# Binding the helices and strands of an EFG domain

How does a small protein grip a surface that mixes oily side chains with charged ones? Nonpolar groups need cover from water, while charges and backbone polar groups need partners if they are buried. That is the problem posed by a patch of helices and strands on an elongation factor EFG domain-containing protein from Endopterygota.

Target sequence: MLEEAGLVLLEPIMQLEIVTPELHSASVIGDLGRRRAEIQEITLRKSDKIIRSLTPLSELLGYATKLRILTSGTGNFSLEFDSYRRMTCSDEQEAIRNITGF

Starting binder, 91 residues: SPRFRILFQSDGNIILIMQDGDSRHEMLFEDDDDDELSISPSEPEPDENGRRIIRVTISRSNGDTASLIFPEDKVSAIEKDDDGNVTIFKN

All structures and binding effects here are computed, not measured, and may be mistaken. Each candidate is made from, and compared with, the working design, meaning the best so far.

## F29→I, R51→H, R60→D

Problem. Binder F29 packs on target A64 and F77, R51 forms a salt bridge with target E80, and R60 sits near the like-charged target R68. Do these swaps reduce affinity?

Solution. Yes, predicted affinity falls sharply, and no reliable pose emerges. Losing both an aromatic contact and a salt bridge may outweigh any relief of repulsion. The starting binder stays.

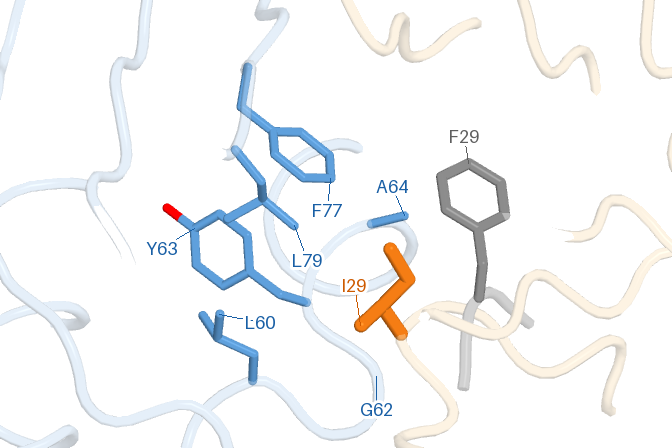
F29→I near target A64 and F77, with the old side chain gray, the new one orange and target residues blue. Only one of the repeated predictions is pictured each time, with dashes for its possible hydrogen bonds; the description keeps to bonds found in a majority of the models.

## P2→A, R51→K, T65→E

Problem. Binder P2 rests on target F81, R51 pairs with target E80, and T65 grazes target N76 and F77. Is it true that these swaps leave binding unaffected?

Solution. No, computed binding drops steeply, with no dependable pose. Lysine keeps the charge but may lack arginine's reach, though the other swaps could also be responsible.

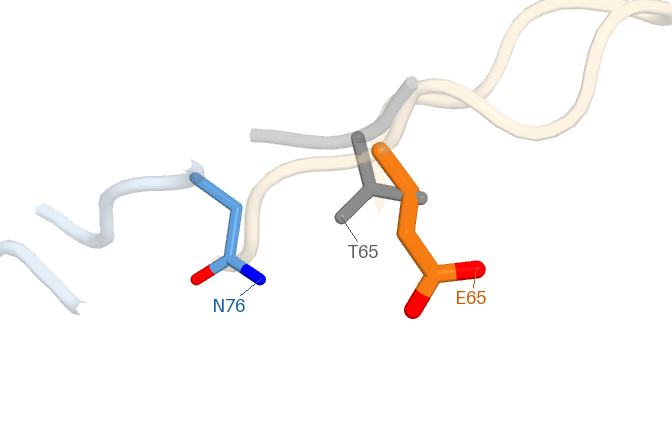
T65→E overlaid on the earlier pose, beside target N76.

## R51→K, R60→Y

Problem. These binder arginines face target E80 and R68, respectively. Keep or toss the swaps, binding-wise?

Solution. Toss; predicted binding is much worse and the placement uncertain. Tyrosine removes a repulsion, so suspicion falls on R51→K, which trades a broad, hydrogen-bonding guanidinium group for a single amine.

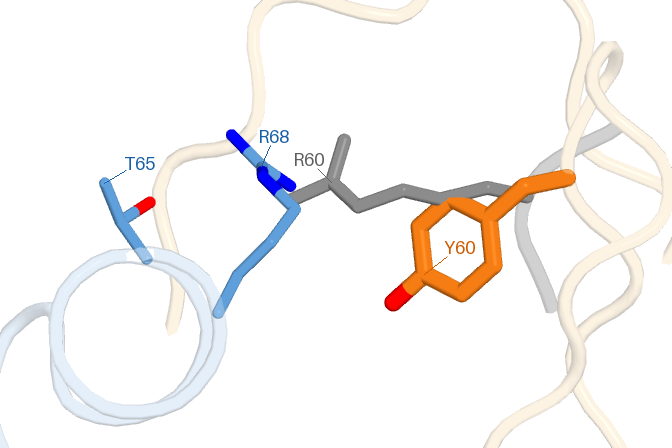
R60→Y overlaid on the earlier pose, with target T65 and R68.

## M27→I, I69→H

Problem. Binder M27 packs among target L57, L60, F77 and L79. Binder I69 lies across target S78, L79 and E80, with a backbone hydrogen bond to L79. Explain what these swaps do to binding.

Solution. They greatly impair modelled binding. I27 reaches only target L57 and L60. H69 keeps the backbone bond but stops packing on L79, and binder S67 loses its packing on target S78. Thinner nonpolar cover over the target strand is the likely cost.

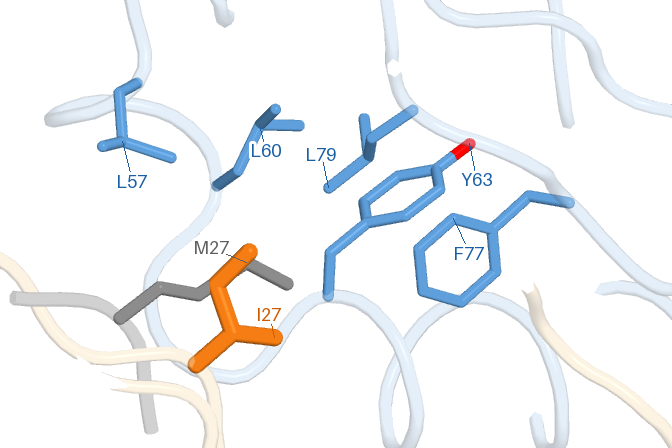
M27→I among target L57, L60, F77 and L79.

## E48→G, T65→F, L68→K

Problem. Binder E48 forms salt bridges with target R45 and R52, T65 brushes target N76 and F77, and L68 packs on target L79. Assess whether these swaps damage binding.

Solution. They do, severely, in the prediction, and no trustworthy pose remains. Glycine cannot form salt bridges, and lysine brings a charge toward an oily leucine; either could contribute.

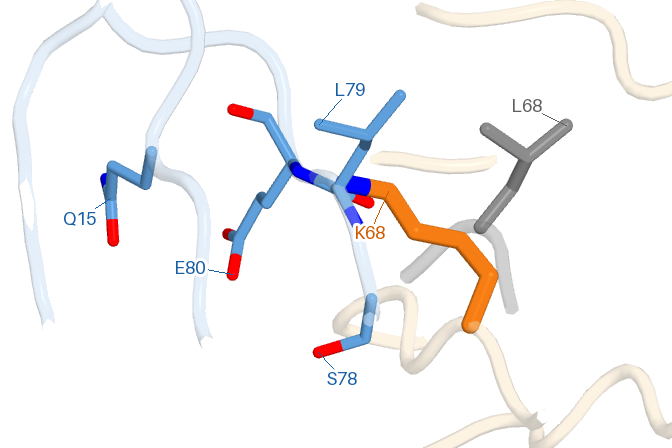
L68→K overlaid on the earlier pose, near target S78, L79 and E80.

## E48→D, S67→L

Problem. Binder E48 pairs with target R45 and R52. Binder S67 packs on target S78 and makes backbone hydrogen bonds with F77 and L79. If the binder carried these swaps, would binding strengthen?

Solution. No, it is predicted to weaken greatly, without a settled pose. Aspartate retains the charge, whereas leucine adds bulk that may crowd the paired strands.

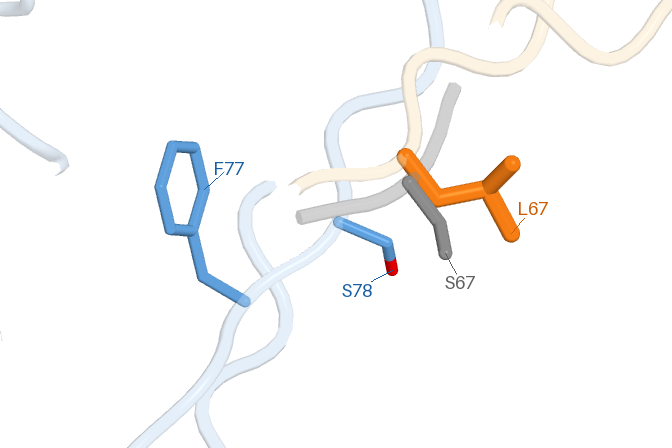
S67→L beside target F77 and S78.

## M18→I, M27→Y, E30→D

Problem. Binder M18 packs on target P12, F81 and Y84, M27 on target L57, L60, F77 and L79, and E30 skims target T65. Do these swaps reduce affinity?

Solution. Yes, computed affinity falls a long way, and the pose is unresolved. Flexible methionines may fit these nonpolar hollows better than a branched chain or a rigid ring.

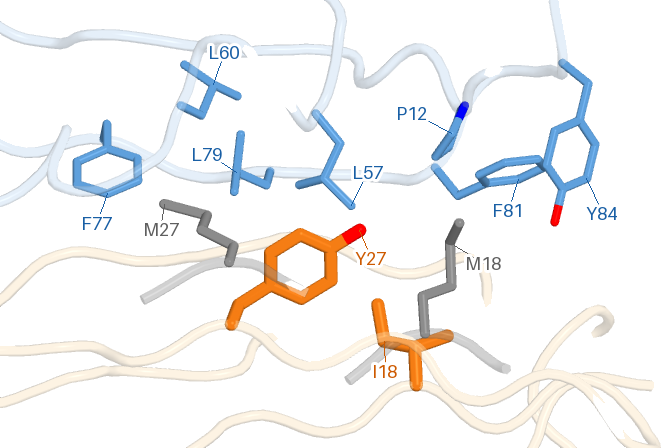
M27→Y and M18→I overlaid on the earlier pose, with target P12, L57, L60, F77, L79, F81 and Y84.

## D20→T, R60→P, I69→F

Problem. Binder D20 hydrogen-bonds to and packs on target Y84, R60 neighbors target R68, and I69 covers target S78 through E80. Is it true that these swaps leave binding unaffected?

Solution. No, predicted binding drops heavily, with no convincing pose. Proline lacks a backbone NH and may disrupt its strand, while phenylalanine may be too bulky at position 69.

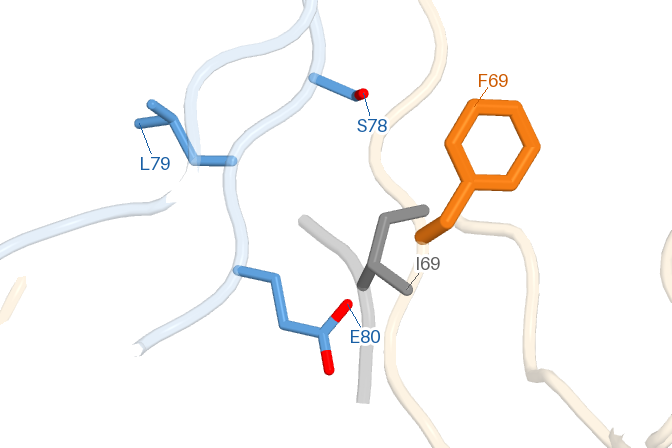
I69→F overlaid on the earlier pose, against target S78, L79 and E80.

## P2→Q, N62→D

Problem. Binder P2, in the first strand, packs on target F81; loop residue N62 has no lasting target contact. Keep or toss, binding-wise?

Solution. Keep; predicted binding improves, and this becomes the working design. Q2 still packs on target F81, D62 finds no steady partner, and binder F29 loses target A64. These contacts do not explain the gain.

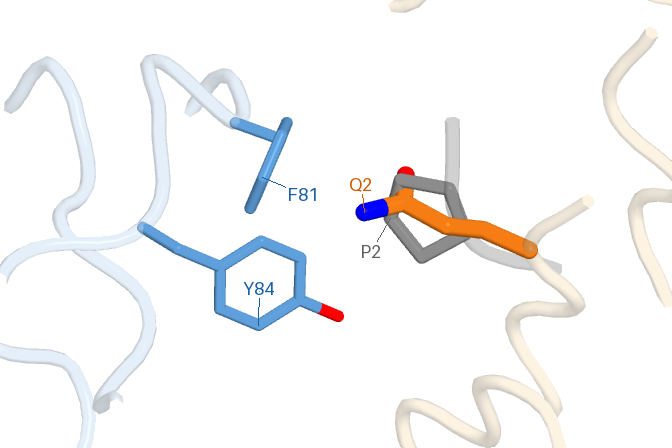
P2→Q beside target F81 and Y84.

## H25→V, S67→V, I69→F

Problem. Binder H25 packs on target P12, while S67 and I69 lie along the target strand from F77 to E80. Explain what these swaps do to binding.

Solution. They badly impair computed binding, leaving no credible pose. Positions 67 and 69 both grow, again suggesting little spare room along the strand, although H25→V may contribute.

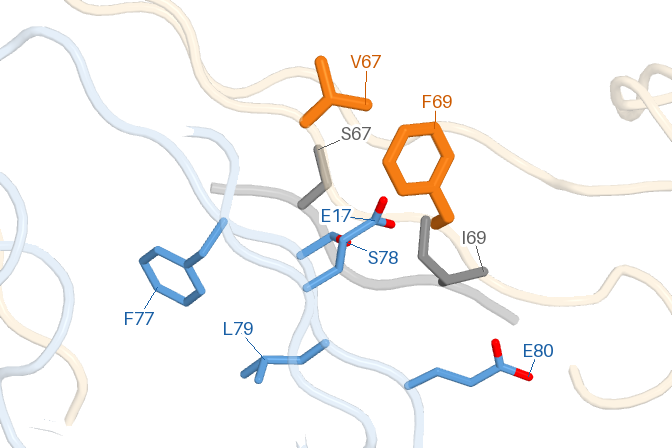
I69→F and S67→V overlaid on the earlier pose, along target F77 through E80.

## Q2→K, R51→S, R55→K

Problem. Binder Q2 rests on target F81, R51 pairs with target E80, and R55 just reaches target S78. Assess whether these swaps damage binding.

Solution. They do; modelled binding suffers greatly and the pose is uncertain. Serine is short and neutral, so the lost salt bridge to target E80 is a plausible cause.

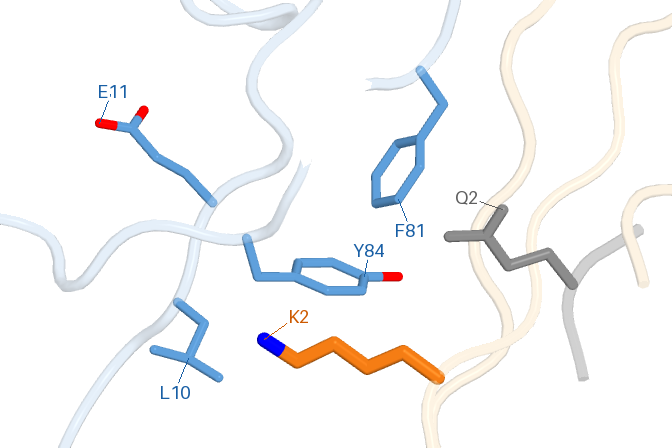
Q2→K overlaid on the earlier pose, near target F81 and Y84.

## Q2→P, M27→F, R51→K

Problem. Binder Q2 touches target F81, M27 nestles among target L57, L60, F77 and L79, and R51 meets target E80. With these swaps, would binding strengthen?

Solution. No, it is expected to weaken sharply, with no reliable placement. Proline restores the starting residue, which supported a pose, so the ring at 27 and lysine at 51 are likelier causes.

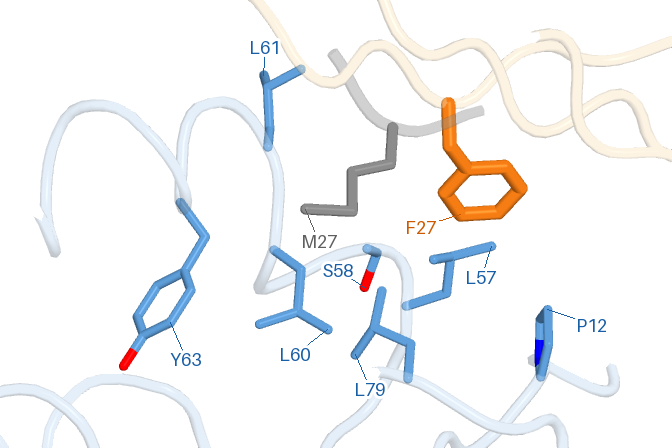
M27→F overlaid on the earlier pose, among target L57, L60 and L79.

## R60→F, D64→S, L68→I

Problem. Binder R60 now packs against target R68 despite their like charges, D64 has no steady contact, and L68 packs on target L79. Do these swaps reduce affinity?

Solution. No, they raise predicted affinity, and all three enter the working design. F60 packs on target A64 and R68, S64 grazes target R68, G73, G75 and N76, and I68 only brushes target L79. Binder T65 gains hydrogen bonds to target N76. Binder E30's backbone bond moves from target T65 to R68, while binder L28 loses one to target G62. An aromatic ring can lie against arginine without repulsion, which probably helps, but no swap is tested alone.

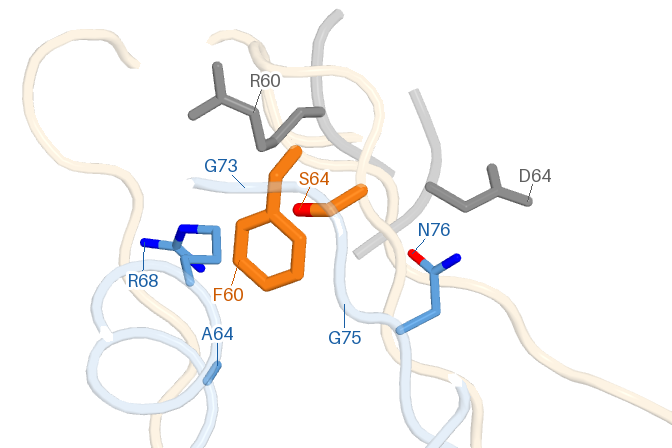
R60→F and D64→S near target A64, R68, G73, G75 and N76.

## D20→F, D32→S, F60→Y

Problem. Binder D20 hydrogen-bonds to target Y84, D32 now only skims target T65 and R68, and F60 packs on target A64 and R68. Is it true that these swaps leave binding unaffected?

Solution. Yes, essentially unaffected in the prediction, so the working design stands. F20 packs on target F81 and Y84, S32 loses touch, and Y60 keeps only target R68. Binder H25 takes over hydrogen bonding to target Y84, while Q2, M18 and E30 each lose a contact. Gains and losses seem to cancel. Tolerance of Y60 here strengthens the earlier suspicion of R51→K.

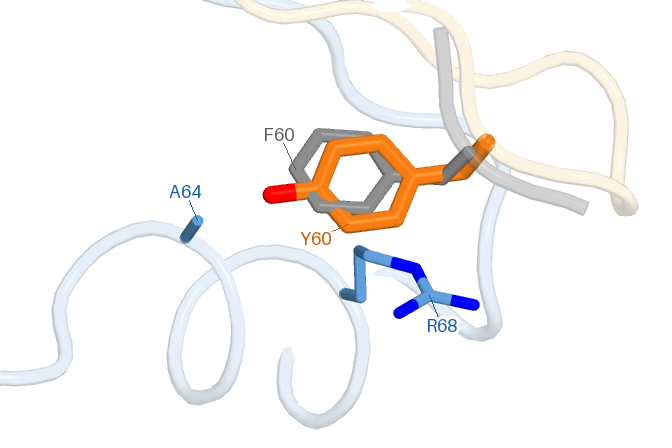
F60→Y beside target A64 and R68.

## S23→I, D31→W

Problem. Binder S23 has no steady target contact, and loop residue D31 lightly touches target R68. Keep or toss, binding-wise?

Solution. Toss; computed binding is far worse. Yet I23 packs on target L2 and W31 on target R68. Binder E30's backbone bond returns from target R68 to T65, and binder L28 regains its bond to target G62. The loop may be displaced, but the contacts do not account for so large a loss.

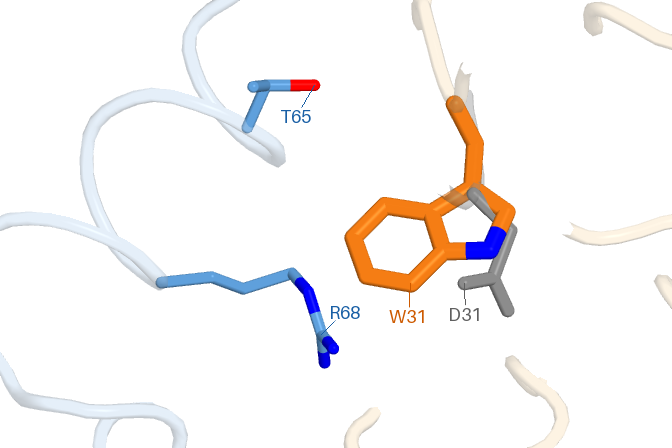
D31→W near target T65 and R68.

## Q2→M, E48→D, K90→M

Problem. Binder Q2 packs on target F81, which K90 grazes. Binder E48 bridges target R45 and R52, close to the like-charged E17. Explain what these swaps do to binding.

Solution. They leave predicted binding about unchanged and are not adopted. M2 keeps the F81 contact, while M90 makes none. The shorter D48 pairs only with target R45 but avoids E17, perhaps an even trade. This points toward S67→L in the earlier candidate containing E48→D.

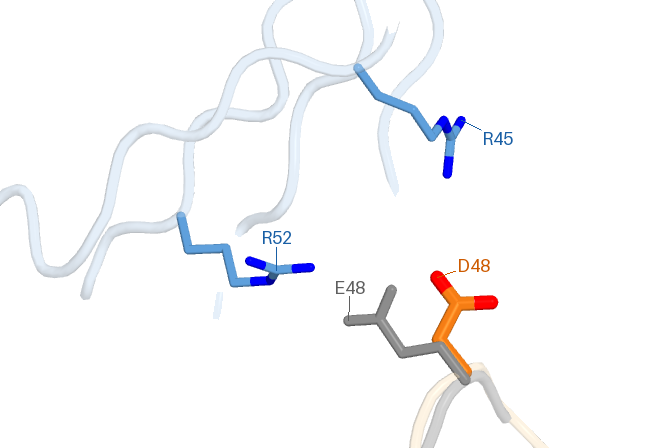
E48→D facing target R45 and R52.

## M18→S, S64→E

Problem. Binder M18 packs on target P12, F81 and Y84; S64 brushes target R68, G73, G75 and N76. Assess whether these swaps damage binding.

Solution. They do; predicted binding suffers heavily, and the binder takes a different pose. Neither new residue holds a steady contact. Earlier designs accommodated an acid at 64, so losing methionine's nonpolar packing seems the likelier cause.

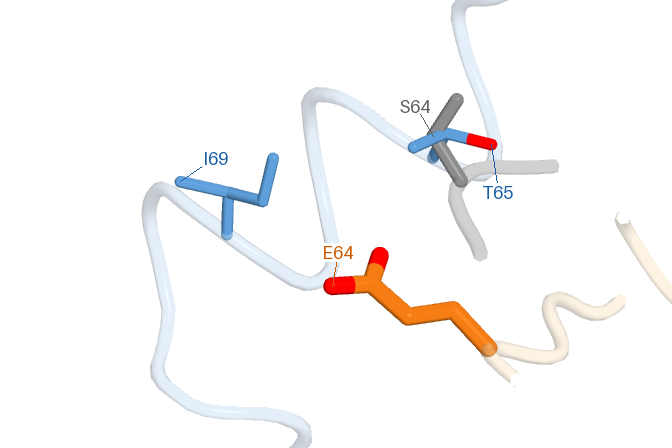
S64→E near target T65 and I69, with the old binder overlaid on the new pose.

## D20→E, H25→Y, R55→A

Problem. Binder D20 hydrogen-bonds to target Y84, H25 packs on target P12, and R55 grazes target S78. With these swaps, would binding strengthen?

Solution. No, computed binding stays about the same, as does the working design. E20 preserves the Y84 contacts and A55 loses touch. Y25 keeps target P12, packs on Y84 and hydrogen-bonds to the backbone of target L10. These additions may merely replace interactions with water.

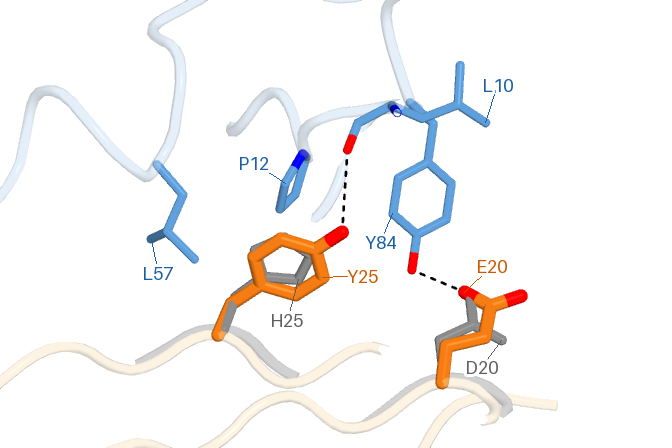
H25→Y and D20→E near target L10, P12 and Y84.

## What this target asks of a binder

The best design carries P2→Q, R60→F, N62→D, D64→S and L68→I. It is predicted to bind far better than the start, with a confidently modelled interface.

Final sequence: SQRFRILFQSDGNIILIMQDGDSRHEMLFEDDDDDELSISPSEPEPDENGRRIIRVTISFSDGSTASIIFPEDKVSAIEKDDDGNVTIFKN

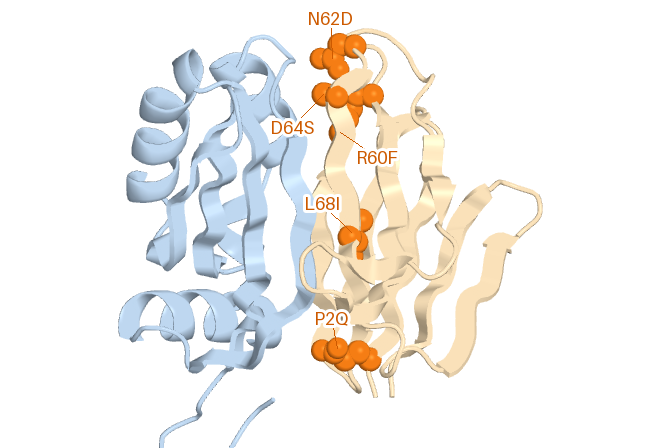
The final complex, with the target pale blue, the binder pale orange and side chains that differ from the start as orange spheres.

The predictions favor a binder strand, positions 65 to 69, hydrogen-bonded along target N76 to L79, with a small serine at 67 and isoleucine at 69. They favor flexible methionines at binder 18, against target P12, F81 and Y84, and at 27, against target L57, L60, F77 and L79. Binder F29 adds cover over target F77.

Around this core, they favor arginine at binder 51 for target E80, an acid at 48 for target R45, and an aromatic ring at 60 against target R68. Binder positions 2, 20 and 25 appear more forgiving.

Because swaps always come in groups, these assignments remain inferences. The predictions disfavor replacing binder R51, even with lysine, exchanging either interface methionine, enlarging positions 67 and 69, and assuming that extra contacts mean tighter binding.